Antibody variants against a helical face of SrfA

A tryptophan stands out from a helix of SrfA, a protein from Gammaproteobacteria, with leucines on one side and a stretch rich in arginines and acidic residues on the other. The binder is an antibody Fv modelled against this face. All structures and binding effects described here are predicted by computation, and none has been measured.

Target sequence: MAEPQDKYTRRTGRTWADDQATYNRLREEADAARQKLRESGYSGAEYDQLRQAAFDLNRKANQYWEQMLSDLRQED

Starting design: VH: QVQLVQSGAEVKKPGASVKVSCKAFGYDLTDYFIHWVRQAPGQGLEWVGWIFFILNTTNYAQKFQGRVTMTRDTSISTAYMELSRLRSDDTAVYYCAREDYPFSGLDIWGQGTMVTVSS VL: DIQMTQSPSSVSASVGDRVTIACRASESVSFDLNWYQQRPGKAPQLLIYARPNLQSGVPSRFSGSGSGTDFTLTINSLQPEDFATYYCQQSRNPPWTFGGGTKLEIK

Predicted structure:
């Protein structure tokens, strides 16, 4: 338990807990973008931009989680 | 194709323990949270807890704290849930289920394991 | 704990009907609301996750709406295979909690 997290910190220079907090912030950014899209009524002049922003932020959060897992699995 | 296959039904007396297994086929569980959810006969779904395989960390619902232990064996992609000091109101079908990304729902479920606790 | 209140507890409908099921959280769960279908004797199956995303392979006649505390599942043009029990579930804060279920029965 401590061994995987210690290796993670040596490899990345960050703790698992700090990167979880970063992931949570990225999720909140994605949620904020989804809320703006909802407030637009899914229509209007800015719809395509708002939709794309929500998709991009969600993908960014998922990619961050995938990178965290990749760094955690890596062998020295 | 990903499957979660659980161990067979169990009949137990009050005070005993039960250990249910959940084996993944066609996929490695290392990167995933595996949840346990139970359903008493004719009732709804109740969350028991999760285990995060790669870190071997757990989170249990408060009502099961001290009675449940979730473990895993990464070499055979298998999760386990052990529930101790069984009582009749623990009679339920116990499901394992996979959570892909955090907050993303439970996308793959095992077939369920009936645990009957009777005197 | 976040309480999930689901209504109605049961509904009778005919093939081809449109059905709407409501789910209310006792506090905001943002978009972290999931819907499951459970056929008798079977494990639940994920329909909609992190509202409004449809799980792969789920027919487009299913849709989810809402955010915060009030959510709905809509089934357009019911098919015979849709007669099952439906559960909402929040995945925002442990313990993960489910609604009480809505049994959809053939009329």
């Amino acid at each position: 338990m401590a061994e995987p997290q210690d290796k993670y910190t040596r490899r990345t220079g960050r703790t698992w807990a700090d990167d979880q907090a970063t992931y949570n912030r990225l999720r909140e950014e994605a949620d904020a973008a989804r809320q703006k899209l909802r407030e637009s009524g899914y229509s209007g002049a800015e719809y395509d931009q708002l939709r794309q922003a929500a998709f991009d932020l969600n993908r960014k959060a998922n990619q961050y989680w995938e990178q965290m897992l990749s760094d955690l699995r890596q062998e020295d | 194709q990903v499957q979660l296959v659980q161990s067979g039904a169990e009949v137990k007396k009050p005070g005993a323990s039960v250990k249910v297994s959940c084996k993944a086929f066609g996929y490695d569980l290392t990167d995933y949270f595996i949840h346990w959810v139970r359903q008493a006969p004719g009732q709804g779904l109740e969350w028991v807890g999760w285990i995060f395989f790669i870190l071997n960390t757990t989170n249990y619902a408060q009502k099961f704290q001290g009675r449940v232990t979730m473990t895993r064996d990464t070499s055979i992609s298998t999760a386990y849930m052990e529930l101790s000091r069984l009582r009749s109101d623990d009679t339920a079908v116990y499901y394992c289920a996979r959570e892909d990304y955090p907050f993303s729902g439970l996308d793959i479920w095992g077939q369920g394991t009936m645990v009957t606790v009777s005197s | 704990d976040i309480q999930m209140t689901q209504s109605p507890s049961s509904v009778s409908a005919s093939v081809g009907d449109r059905v709407t099921i409501a789910c209310r959280a006792s506090e905001s769960v943002s978009f972290d609301l999931n819907w499951y279908q459970q056929r008798p004797g079977k494990a639940p199956q994920l329909l909609i996750y992190a509202r409004p995303n449809l799980q792969s392979g789920v027919p487009s006649r299913f849709s989810g709406s809402g955010s915060g505390t009030d959510f709905t599942l809509t089934i357009n043009s019911l098919q015979p295979e849709d007669f099952a029990t439906y559960y909402c579930q929040q995945s925002r804060n442990p313990p993960w909690t489910f609604g009480g279920g809505t049994k959809l029965e053939i009329k």

HC and LC mark the antibody's heavy and light chains, each numbered sequentially, and residues without either mark belong to SrfA. At the start, the HC loops surround Trp65 and Leu69, while the LC loops face the charged stretch from Arg27 to Arg38. Each variant is compared with the parent sequence, meaning the best design up to that point.

The first variant has threonine in place of LC Arg92, a CDR-L3 residue that forms salt bridges with Glu28 and Asp31. The swap is computed to be unfavorable. No reliable pose emerges, but a short, neutral side chain presumably cannot replace those charge pairs.

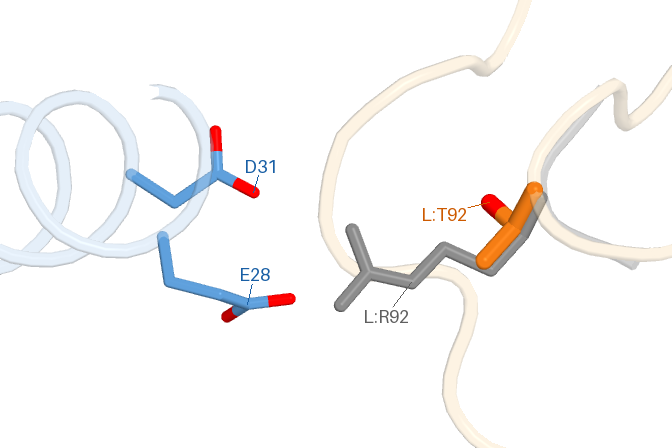
Threonine (orange) in place of LC Arg92 (gray), laid onto the parent pose beside target Glu28 and Asp31 (blue). In every panel, a dashed line is a polar contact in that particular model; the text follows the consensus of the predictions, so the two can differ.

Asparagine in place of LC Arg92 offers the same two acids an amide. This too is computed to be unfavorable, and the antibody's placement is uncertain. Both results suggest that hydrogen bonding alone is a poor substitute for arginine's charge and reach in this background.

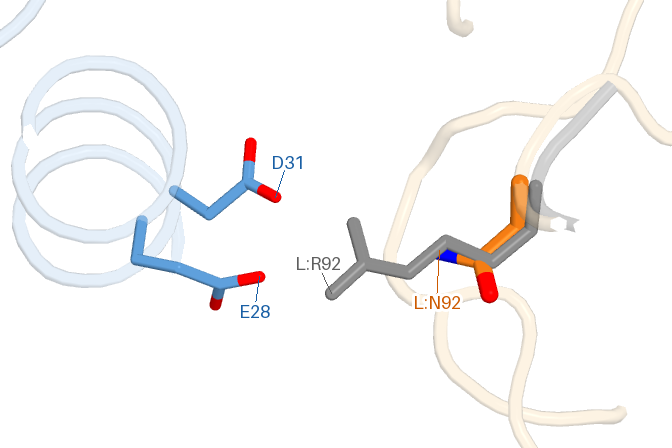
Asparagine in place of LC Arg92, laid onto the parent pose beside Glu28 and Asp31.

The next variant combines arginine in place of HC Tyr101 with tyrosine in place of LC Phe31. The original CDR-H3 tyrosine lies against Asn62, Trp65 and Glu66 and hydrogen-bonds to Glu66, while the CDR-L1 phenylalanine covers Asp31, Arg34 and Gln35. Together the swaps are computed to be unfavorable. There is no dependable pose to explain why, and neither swap can be singled out.

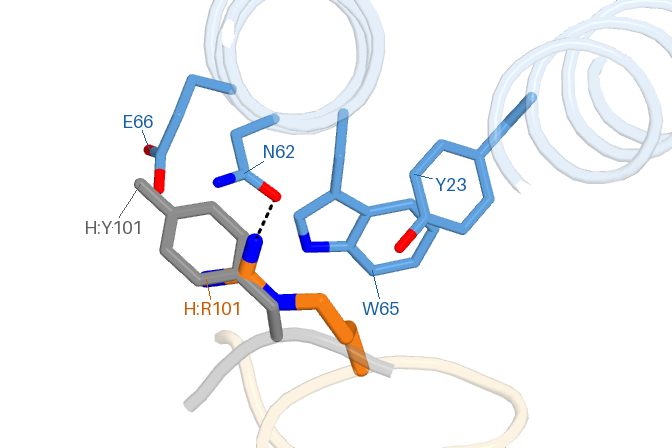
Arginine in place of HC Tyr101, with Tyr23, Asn62, Trp65 and Glu66.

Aspartate in place of LC Ser30 alters a CDR-L1 residue that hydrogen-bonds to Asp31. The change is computed to be unfavorable, leaving the starting design as the parent sequence. The pose is unresolved, though trading a hydrogen bond for repulsion between two acids is a plausible cost.

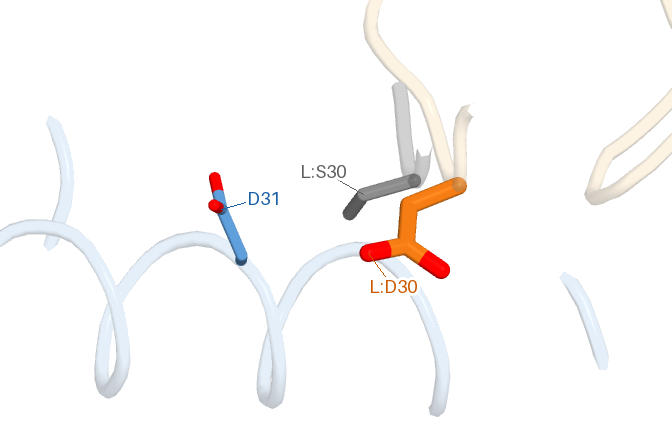
Aspartate in place of LC Ser30, with target Asp31.

Phenylalanine in place of HC Asp100 comes with aspartate in place of LC Pro52. The old CDR-H3 aspartate only grazes Trp65, and the CDR-L2 proline has no lasting contact with SrfA. This pair is computed to be strongly favorable, and both swaps enter the parent sequence. LC Asp52 forms salt bridges with Arg34 and Arg38, despite lying near Asp31, whereas HC Phe100 still only grazes Trp65. LC Arg51 gains a salt bridge to Asp31, and LC Phe31 reaches Arg27 and Glu28. LC Ser30 loses its hydrogen bond, and some HC packing against Glu66 and Arg73 lapses. An acid facing the arginines is an appealing explanation, but the two swaps are not tested separately.

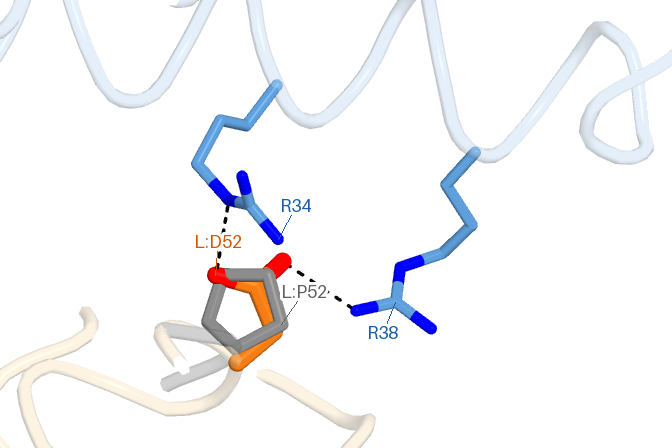
Aspartate in place of LC Pro52, with Arg34 and Arg38 and the old binder laid onto the new pose.

Aspartate in place of LC Ser30 now returns, in a setting where the serine merely brushes Glu28. Here it is computed to be favorable and is kept. The new acid sits near Glu28, which by itself explains no gain, but HC Phe100 settles against Trp65 and Glu66 and makes a backbone hydrogen bond to Trp65. The reversal may arise because the serine no longer has a hydrogen bond to lose.

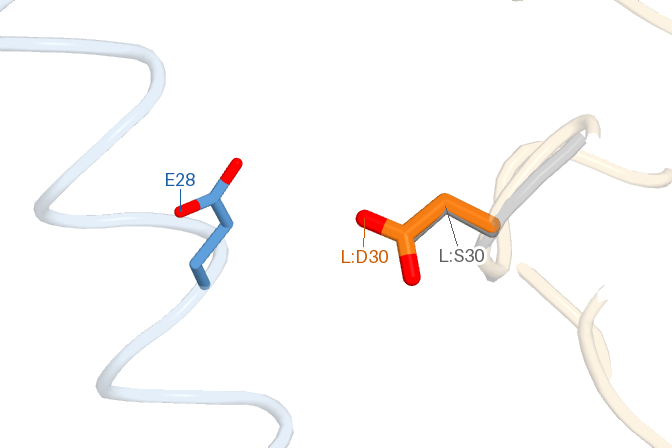
Aspartate in place of LC Ser30, with Glu28.

Phenylalanine in place of HC Tyr101 removes just the hydroxyl from a residue that rests on Asn62 and Trp65 and hydrogen-bonds to Glu66. The effect is computed to be strongly unfavorable, with no trustworthy pose. Since the ring remains, the hydroxyl's bond to the carboxylate is probably what is missed.

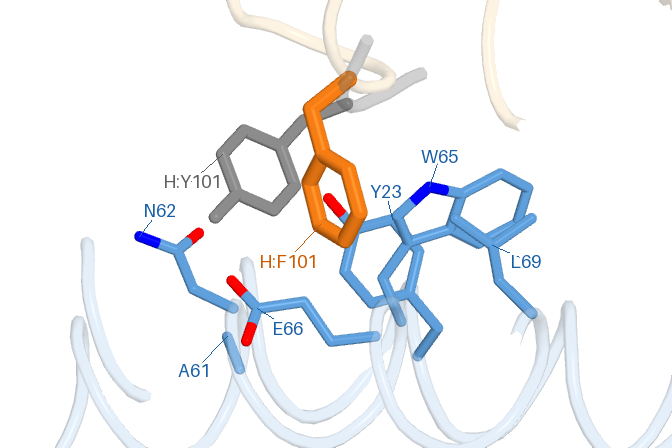
Phenylalanine in place of HC Tyr101, laid onto the parent pose near Asn62, Trp65 and Glu66.

One position along, tyrosine in place of HC Pro102 changes a residue nestled against Tyr23 and Trp65. This variant is computed to be highly unfavorable and cannot be placed with confidence. The larger ring may not fit, or CDR-H3 may depend on proline's restricted backbone for its shape.

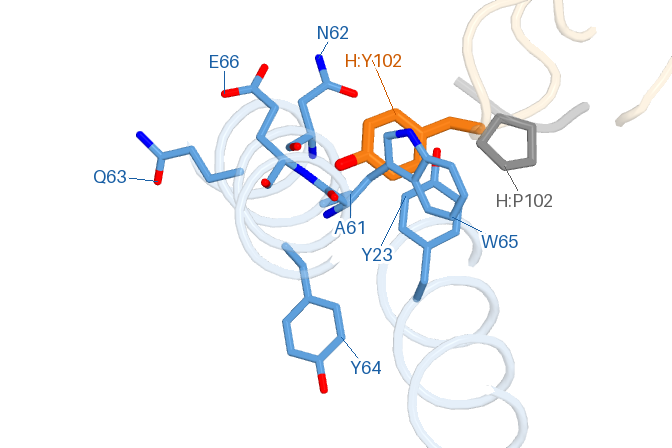
Tyrosine in place of HC Pro102, laid onto the parent pose near Tyr23, Asn62 and Trp65.

Asparagine in place of HC Glu99 neutralizes a CDR-H3 residue that makes no consistent contact with the target. It is computed to be favorable and joins the parent sequence. The asparagine also stays clear of SrfA, so the contacts do not explain the gain.

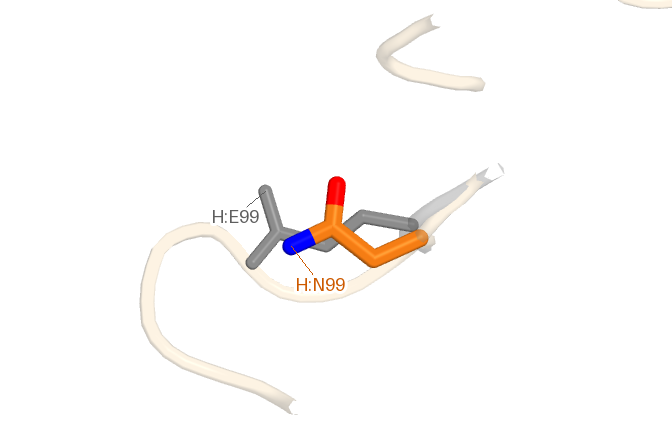
Asparagine in place of HC Glu99, with no target residue close enough to draw.

Another variant puts asparagine in place of HC Tyr101, the partner of Asn62, Trp65 and Glu66. The result is computed to be strongly unfavorable. The asparagine touches Trp65 and hydrogen-bonds to Tyr23, while HC Pro102 loses its own contact with Tyr23. The amide appears too short to reach Glu66, and its new bond does not seem to compensate.

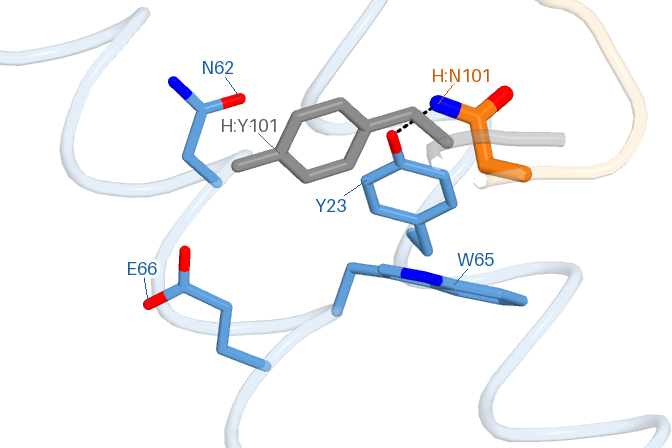
Asparagine in place of HC Tyr101, with Tyr23, Asn62, Trp65 and Glu66.

Threonine in place of HC Leu55 is paired with histidine in place of LC Arg51. The CDR-H2 leucine contacts Gln5, Trp16 and Leu72, and the CDR-L2 arginine pairs with Asp31 and hydrogen-bonds to Gln35. The combination is computed to be about neutral and is not kept. Threonine retains only Gln5, and histidine just skims Tyr42. Added packing of HC Asp31 and HC Ile54 against Arg73 may offset the losses, or one swap may mask the other.

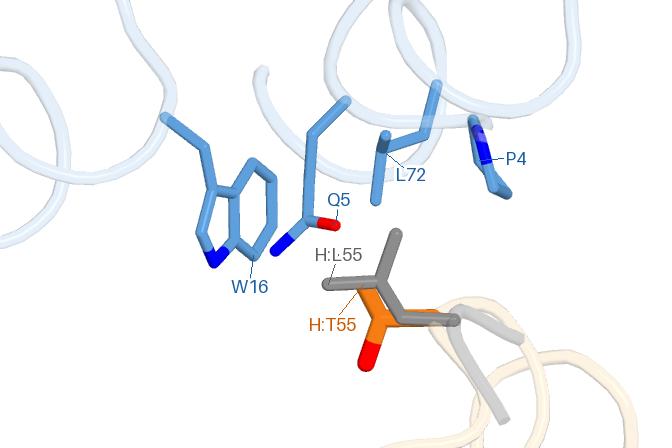
Threonine in place of HC Leu55, with Pro4, Gln5, Trp16 and Leu72.

Next come phenylalanine in place of HC Thr30, which touches Arg73 from CDR-H1, and tyrosine in place of LC Asp52, which now pairs with Arg38. This variant is computed to be unfavorable. Each ring lies against the same arginine as its predecessor, and HC Ile54 gains contact with Leu69. The lost salt bridge is a likely cost, although the HC swap could contribute.

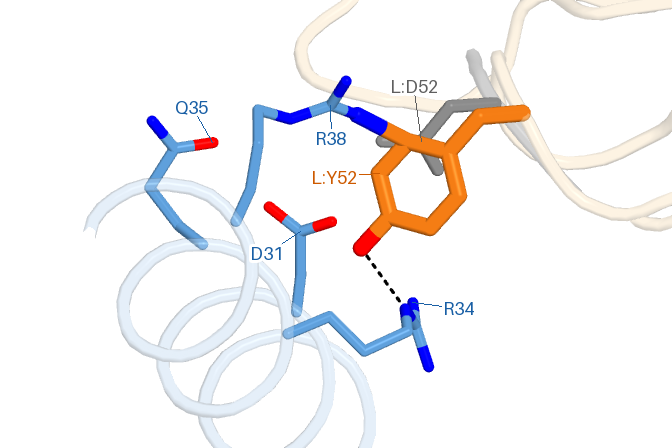
Tyrosine in place of LC Asp52, with Asp31, Arg34, Gln35 and Arg38.

Serine in place of LC Phe31 removes a ring lying across Arg27, Glu28 and Asp31. The swap is computed to make little difference, so the phenylalanine stays. Serine hydrogen-bonds to Asp31, and HC Ile54 picks up Arg73. On so polar a surface, a hydroxyl may be worth about as much as aromatic packing.

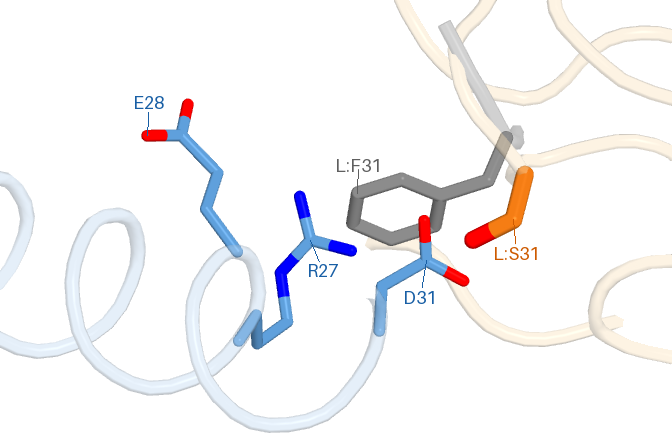
Serine in place of LC Phe31, with target Arg27, Glu28 and Asp31.

Arginine in place of HC Tyr101 reappears, now with aspartate in place of LC Arg51. The tyrosine engages Asn62, Trp65 and Glu66, and the LC arginine engages Asp31 and Gln35. The net effect is computed to be roughly neutral, and the parent sequence stands. The pose shifts, with HC Arg101 lying along Asn62 and Trp65 and forming a salt bridge to Glu66, and LC Asp51 pairing with Arg34. HC Phe100 and LC Phe31 both give up some packing. Arginine may partly reproduce tyrosine's long body and polar tip, but the LC swap could be hiding a cost.

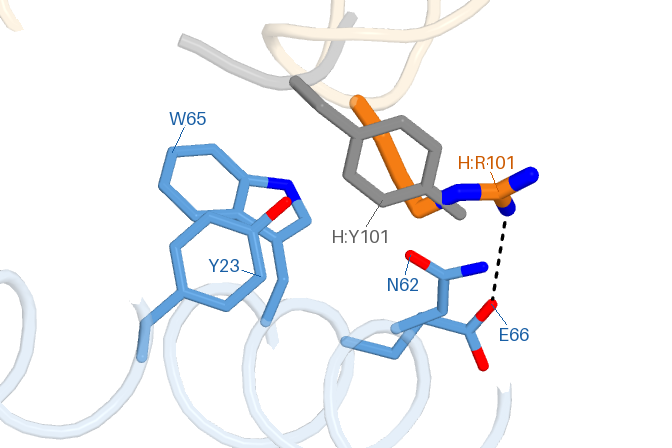
Arginine in place of HC Tyr101, with Tyr23, Asn62, Trp65 and Glu66.

Methionine in place of HC Phe33, a CDR-H1 neighbor of Trp65, accompanies tyrosine in place of LC Phe31, which spans Arg27, Glu28 and Asp31. The two are computed to be unfavorable together. Methionine makes no stable contact, and tyrosine keeps only Asp31. Losing an aromatic partner for Trp65 may matter, though the effects cannot be separated.

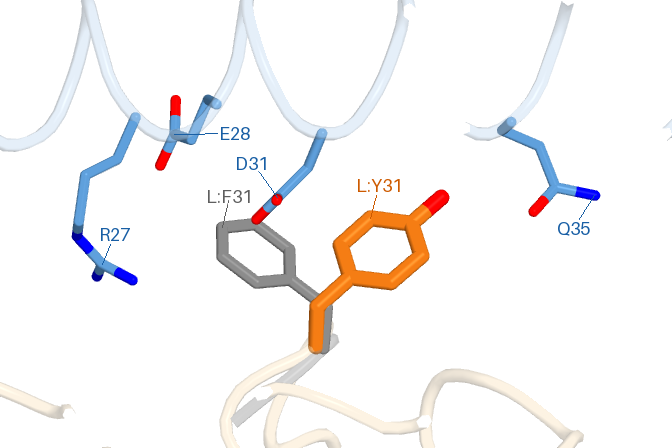
Tyrosine in place of LC Phe31, with target Arg27, Glu28, Asp31 and Gln35.

Alanine in place of LC Arg51 trims away the side chain that bonds to Asp31 and Gln35. This swap is computed to be favorable and is carried forward. Alanine scarcely reaches Arg34, while LC Phe31 leaves Arg27 for Arg34 and Gln35. A bulky positive residue near the target's arginines may cost more than its salt bridge returns, which could also help explain why both paired swaps removing it come out even.

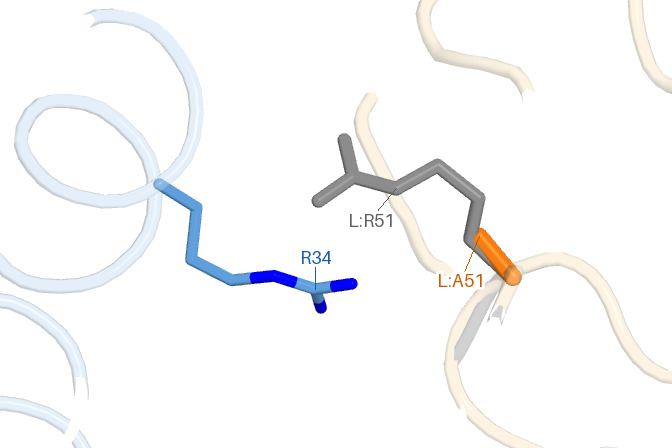
Alanine in place of LC Arg51, with Arg34 and the old binder laid onto the new pose.

Proline in place of HC Tyr101 again changes the residue that lies on Asn62 and Trp65 and bonds to Glu66. It is computed to be severely unfavorable. Proline makes only glancing contact with Tyr23 and Asn62, and HC Phe100 loses its backbone bond to Trp65 and its packing against Glu66. Proline probably distorts the loop as well as removing the polar tip.

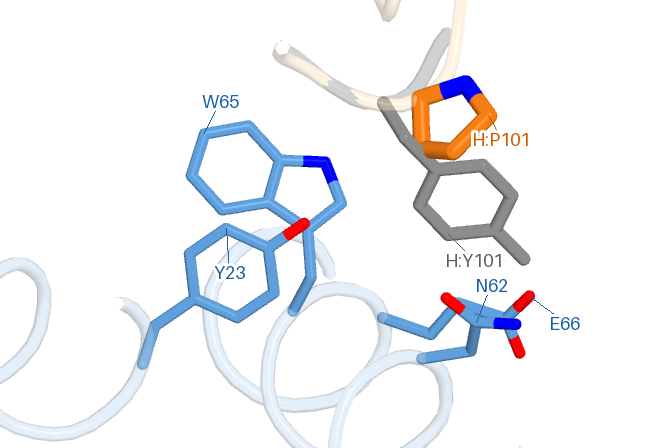
Proline in place of HC Tyr101, with Tyr23, Asn62, Trp65 and Glu66.

The best design overall carries HC Asn99, HC Phe100, LC Asp30, LC Ala51 and LC Asp52. It is computed to be far more favorable than the start, and its interface is predicted with confidence.

Final design: VH: QVQLVQSGAEVKKPGASVKVSCKAFGYDLTDYFIHWVRQAPGQGLEWVGWIFFILNTTNYAQKFQGRVTMTRDTSISTAYMELSRLRSDDTAVYYCARNFYPFSGLDIWGQGTMVTVSS VL: DIQMTQSPSSVSASVGDRVTIACRASESVDFDLNWYQQRPGKAPQLLIYAADNLQSGVPSRFSGSGSGTDFTLTINSLQPEDFATYYCQQSRNPPWTFGGGTKLEIK

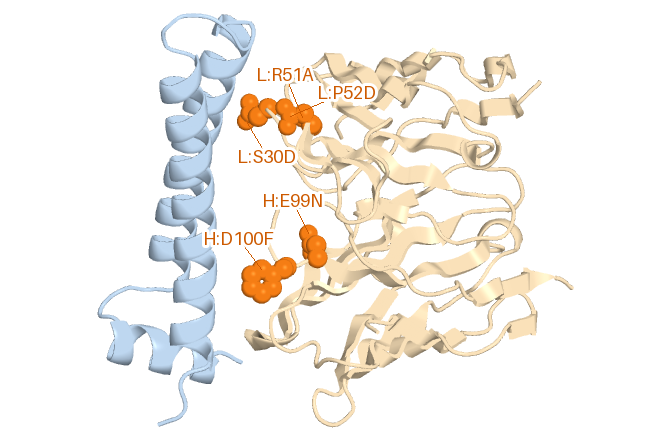
The final complex, with SrfA in pale blue, the antibody in pale orange and side chains that differ from the start as orange spheres.

The predictions favor a binder that surrounds Trp65 with rings, here HC Phe33, HC Phe52, HC Phe100, HC Tyr101 and HC Pro102. The clearest preferences are proline at HC 102 and tyrosine at HC 101, whose polar tip reaches Glu66. In the model, HC Ile54 and HC Leu55 extend the nonpolar contact to Leu72 and HC Asp31 pairs with Arg73, though none of these is tested alone.

Along the charged helix, the predictions favor acids facing the arginines, with LC Asp32 at Arg27 and LC Asp52 at Arg34, and a small side chain at LC 51. LC 31 accepts phenylalanine or serine. Aspartate at LC 30 helps only in the later background, and neutral asparagine is preferred to glutamate at HC 99. Arginine is favored at LC 92 early on, but it ends up near Arg27 without its salt bridges, so that preference may not persist. The swaps most clearly to avoid are phenylalanine, asparagine or proline at HC 101 and tyrosine at HC 102.